User: How can a small protein grip a site where exposed strand backbone and greasy side chains lie among charged residues? The target is a Mind bomb SH3 repeat domain-containing protein from Octopus.

Target sequence: MGLIVSRRKFKEDELVKVNVDVDMLKMMQKGHGGWDPRMEDLIGQVGSVHGIYPSGDVVVEYREIRAYLTFNPDALTKVNQ

Starting 69-residue minibinder: DYETYYLFFEAIEKGDVIIKIYAEEDGPILEEIEVPPPPNSNKKWTEESAQEYFKNELKKIDGLEVEVL

Expert: It has to satisfy backbone hydrogen bonds and cover nonpolar surface without stranding charges. The starting binder pairs its first and fourth strands with the target's N-terminal strand. All structures and outcomes here are computed, not measured.

User: What comes of changing the binder's E to M at position 3, Y to R at position 5 and L to F at position 7?

Expert: Predicted affinity rises, and this becomes the working design. All three first-strand positions keep their backbone hydrogen bonds. M3 trades a salt bridge with target R7 for packing against R7, K9 and P73. R5 gains a salt bridge to target D74, while F7, like the leucine, rests on target V5. Elsewhere, binder E31, F54 and E57 gain contacts, and Y2 and G63 lose some. Both packing and charge pairing may help, but no swap is isolated.

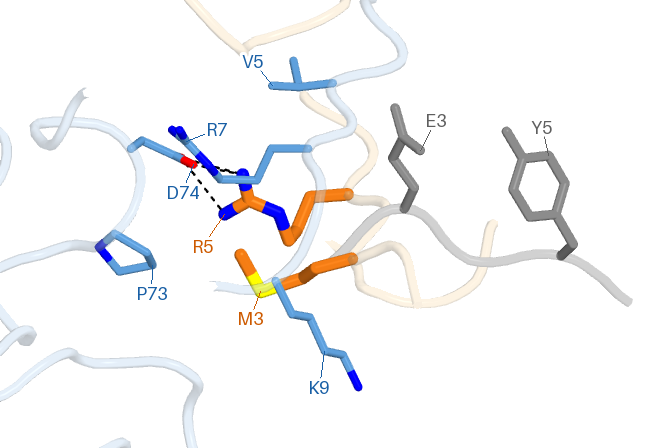
E to M at position 3 and Y to R at position 5, with old side chains gray, new ones orange, and target V5, R7, K9, P73 and D74 blue. Throughout, dashed lines are the polar contacts of just the one model drawn; the text follows the consensus of the predictions, so the two can differ.

User: And Y to R at position 6, V to K at position 35 and L to F at position 69?

Expert: The modelled interface deteriorates sharply, leaving no reliable placement. Y6 and the terminal L69 both cover target I4 in the working design, while V35 has no steady partner. Disturbing that nonpolar cover is a plausible cause.

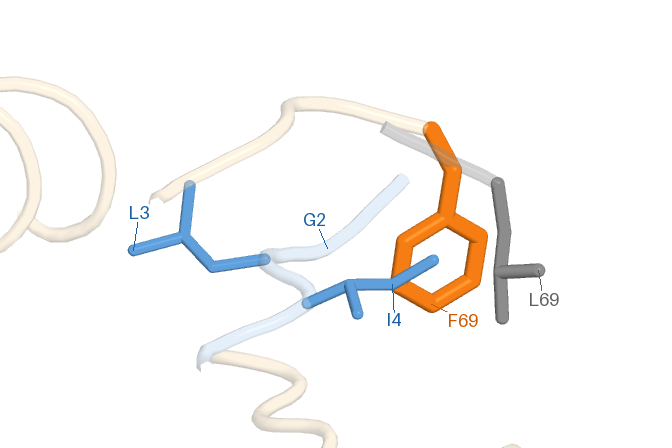
L to F at position 69, with target G2, L3 and I4.

User: What about D to W at position 62?

Expert: Predicted affinity falls steeply. The loop aspartate lies against target T77, and a bulky indole may not fit there, though the variant's position is too uncertain to tell.

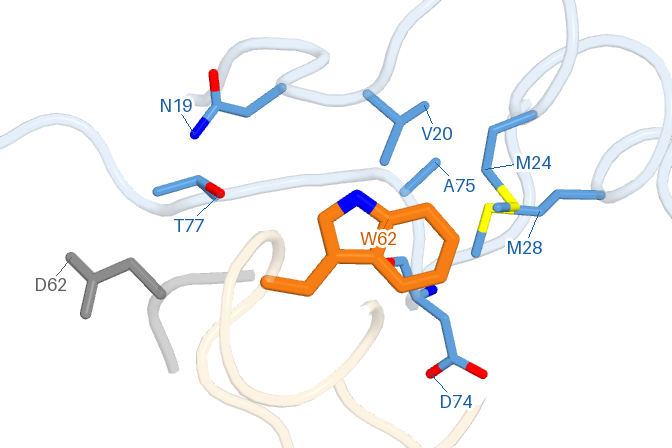
D to W at position 62, with target residues including V20, D74 and T77.

User: How about E to Q at position 47, F to I at position 54 and E to D at position 65?

Expert: This variant comes out far behind in the prediction and has no settled arrangement. Beforehand, helix residue E47 grazes target M1, F54 leans on target M27, and E65 pairs its backbone with target S6. Lost aromatic packing or aspartate's poor strand propensity could be responsible.

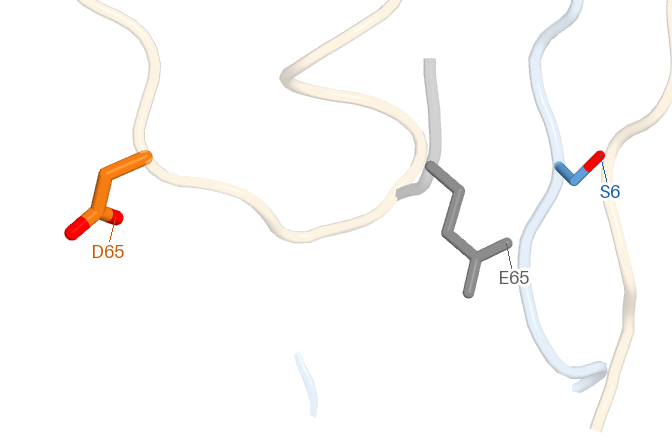
E to D at position 65, with target S6.

User: What does F to S at position 8 do?

Expert: It brings a large fall in predicted affinity, with no dependable docking. This first-strand ring covers target M1 and G2, which a small polar serine probably cannot do.

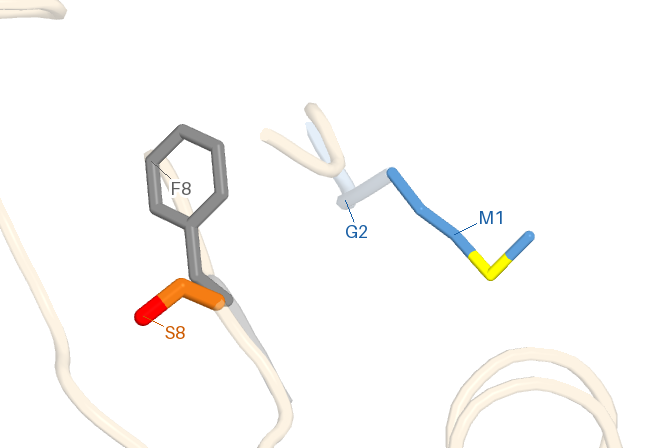
F to S at position 8, with target M1 and G2.

User: And F to V at position 54 with L to S at position 64?

Expert: The modelled interface deteriorates badly and becomes ill defined. Binder F54 meets target M27, and loop residue L64 nestles against target V5, R7 and D74. Both swaps shrink hydrophobic side chains, so either could leave a gap.

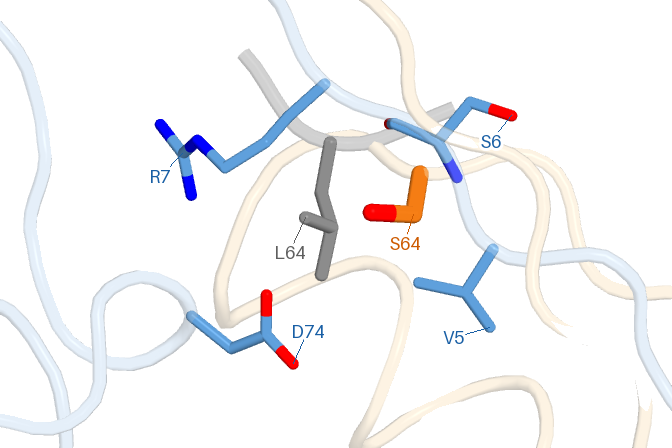
L to S at position 64, with target V5, S6, R7 and D74.

User: What about E to Q at position 47 alone?

Expert: It comes out ahead in the prediction and is carried forward. Glutamine removes a charge but only brushes target M1, as glutamate does, so local contacts don't explain the gain. Elsewhere, binder F54 reaches target M24, and binder E57 nears the like-charged target D21. The earlier loss involving this swap now seems attributable to the changes at 54 or 65.

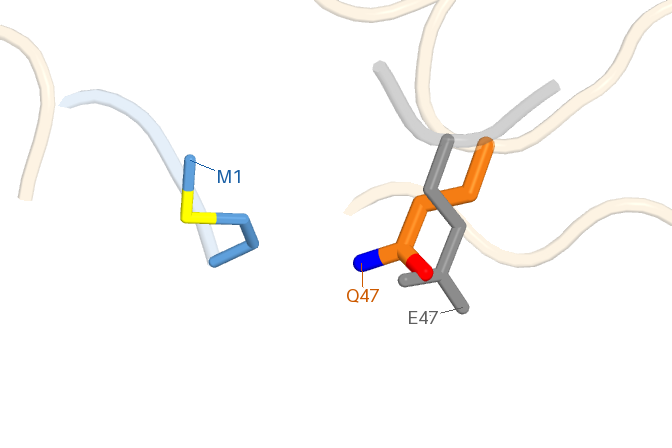
E to Q at position 47, with target M1.

User: How does F to H at position 7 fare?

Expert: Predicted affinity falls a long way, and the binder cannot be placed with confidence. F7 bonds to the backbone of target L3 and lies against V5. Histidine keeps a ring, but is probably too polar for these neighbours.

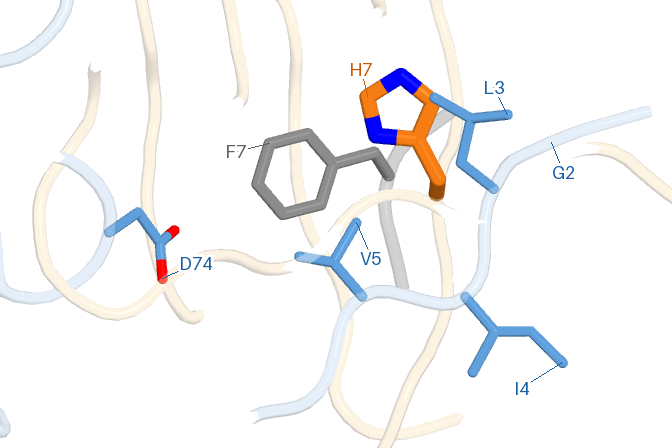
F to H at position 7, with target residues including L3, V5 and D74.

User: And F to Q at position 54?

Expert: The variant comes out far behind in the prediction, with no trustworthy geometry. In the working design, F54 spans target M24 and M27. This lone swap suggests that the methionines favor a nonpolar ring over an amide.

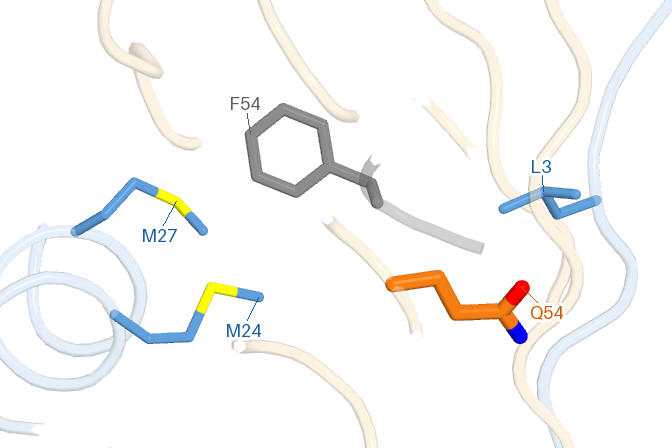
F to Q at position 54, with target L3, M24 and M27.

User: What happens with F to M at position 9?

Expert: The modelled interface deteriorates severely, and the new contacts are unresolved. F9, on the first strand, sits against target L3. Methionine is also hydrophobic, so the ring's shape or rigidity seems to matter.

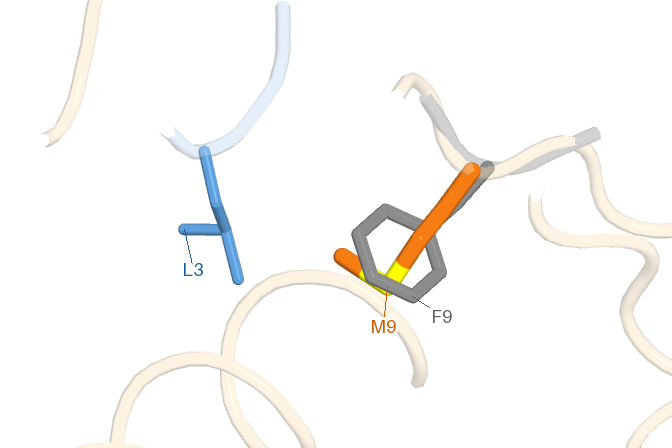
F to M at position 9, with target L3.

User: What about G to Y at position 63?

Expert: Predicted affinity falls heavily, without a clear binding mode. The glycine only skims target S6, R7 and R8, so lost contacts explain little. Its loop may need backbone angles that tyrosine adopts poorly.

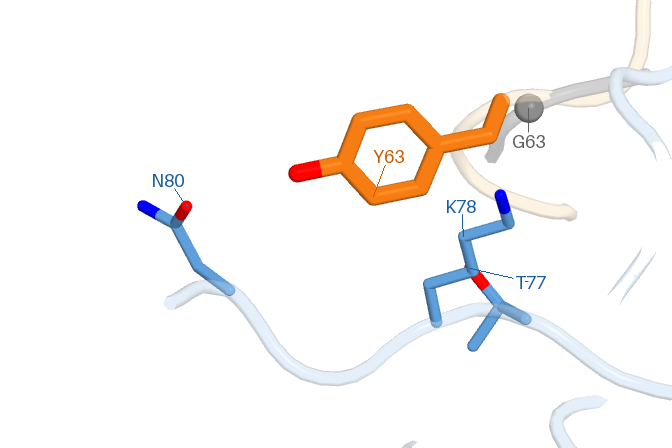
G to Y at position 63, with target T77, K78 and N80.

User: And F to W at position 9 with D to T at position 62?

Expert: The pair comes out far behind in the prediction, its placement uncertain. Tryptophan may crowd target L3 where F9 fits, and branched threonine may alter the loop beside target T77. Their effects cannot be separated.

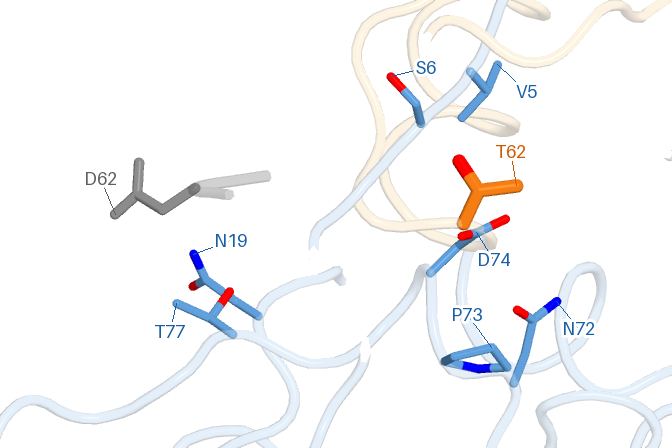
D to T at position 62, with target residues including P73, D74 and T77.

User: How about E to R at position 31 with E to D at position 34?

Expert: The modelled interface improves, and both third-strand swaps join the working design. E31 touches and hydrogen-bonds to target H32. R31 keeps those interactions, adding hydrogen bonds to the target's G31 backbone and S55 backbone and side chain, plus a salt bridge to D57. Position 34 remains at the fringe of target K30, which binder I33 now contacts. Arginine's positive, donor-rich tip is the likelier contributor, though it is not tested alone.

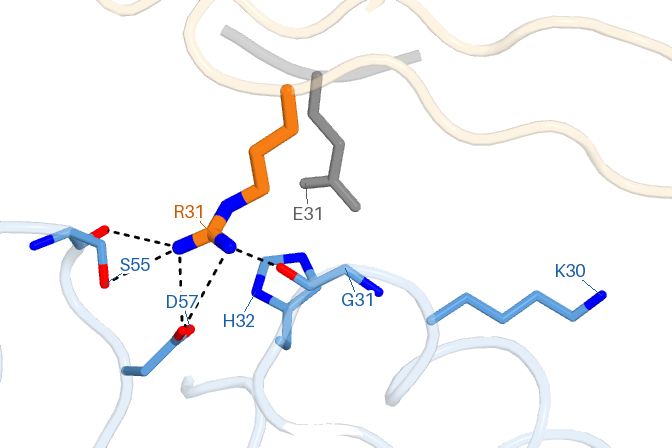
E to R at position 31, with target K30, G31, H32, S55 and D57.

User: What follows from R to K at position 31, L to W at position 64 and E to R at position 65?

Expert: Predicted affinity falls drastically, and no convincing complex emerges. Lysine may not reproduce arginine's network around target S55, tryptophan may overfill leucine's space by target V5, and R65 puts positive charge where the binder pairs with target S6, near R7 and R8. Any could contribute.

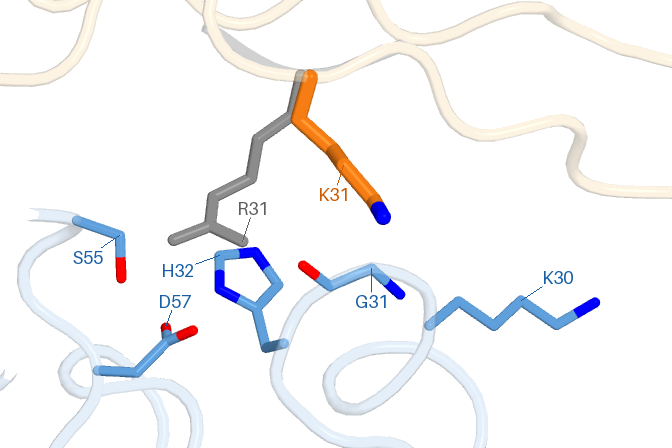
R to K at position 31, with target K30, G31, H32, S55 and D57.

User: And F to N at position 9 with F to H at position 54?

Expert: The modelled interface deteriorates greatly, losing its defined orientation. The phenylalanines against target L3 and M27 both become polar, which likely weakens packing at positions already sensitive to single swaps.

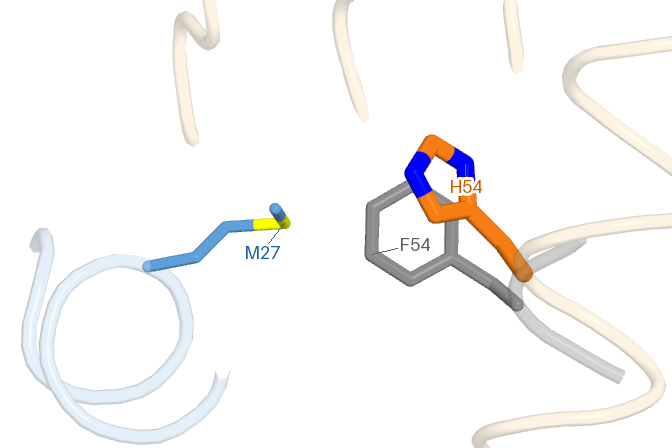
F to H at position 54, with target M27.

User: What about F to M at position 7 with E to Q at position 57?

Expert: This variant comes out behind in the prediction, so the working design stands. M7 retains the backbone bond to target L3 and contact with V5. On the helix, Q57 still meets target M24, and Y53 gains contact with target M27. These contacts don't explain the decline, which could reflect losing either the ring or the charge.

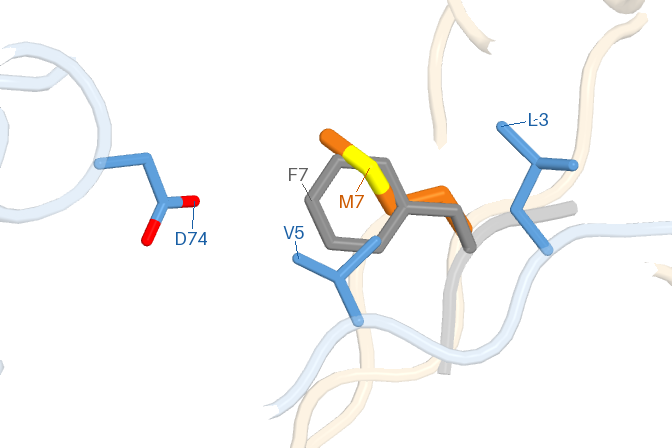
F to M at position 7, with target L3, V5 and D74.

User: Which design is best overall, and what does this target want?

Expert: The best carries M3, R5, F7, R31, D34 and Q47, and comes out far ahead of the start in the prediction, with a confidently modelled interface.

Its sequence: DYMTRYFFFEAIEKGDVIIKIYAEEDGPILREIDVPPPPNSNKKWTQESAQEYFKNELKKIDGLEVEVL

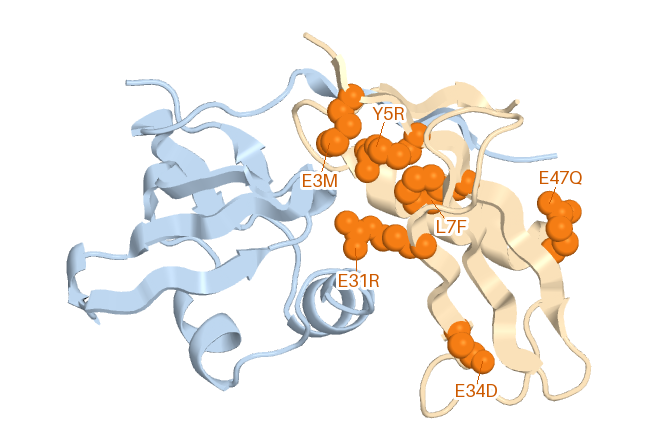
The whole final complex, with the target pale blue, the binder pale orange, and side chains that differ from the start as orange spheres.

The predictions favor backbone pairing along both edges of the target's N-terminal strand, through binder positions 3, 5 and 7 on one side and 65, 67 and 69 on the other. Around it they favor nonpolar cover: phenylalanines at 7, 8 and 9, with another at 54 against target M27. Combined swaps also support binder M3, Y6, L64 and L69, along with arginines at 5 and 31 facing target D74 and D57, though less directly. They disfavor polar replacements for the phenylalanines, even a flexible hydrophobic one at 9, and bulky aromatics at loop positions 62 and 63.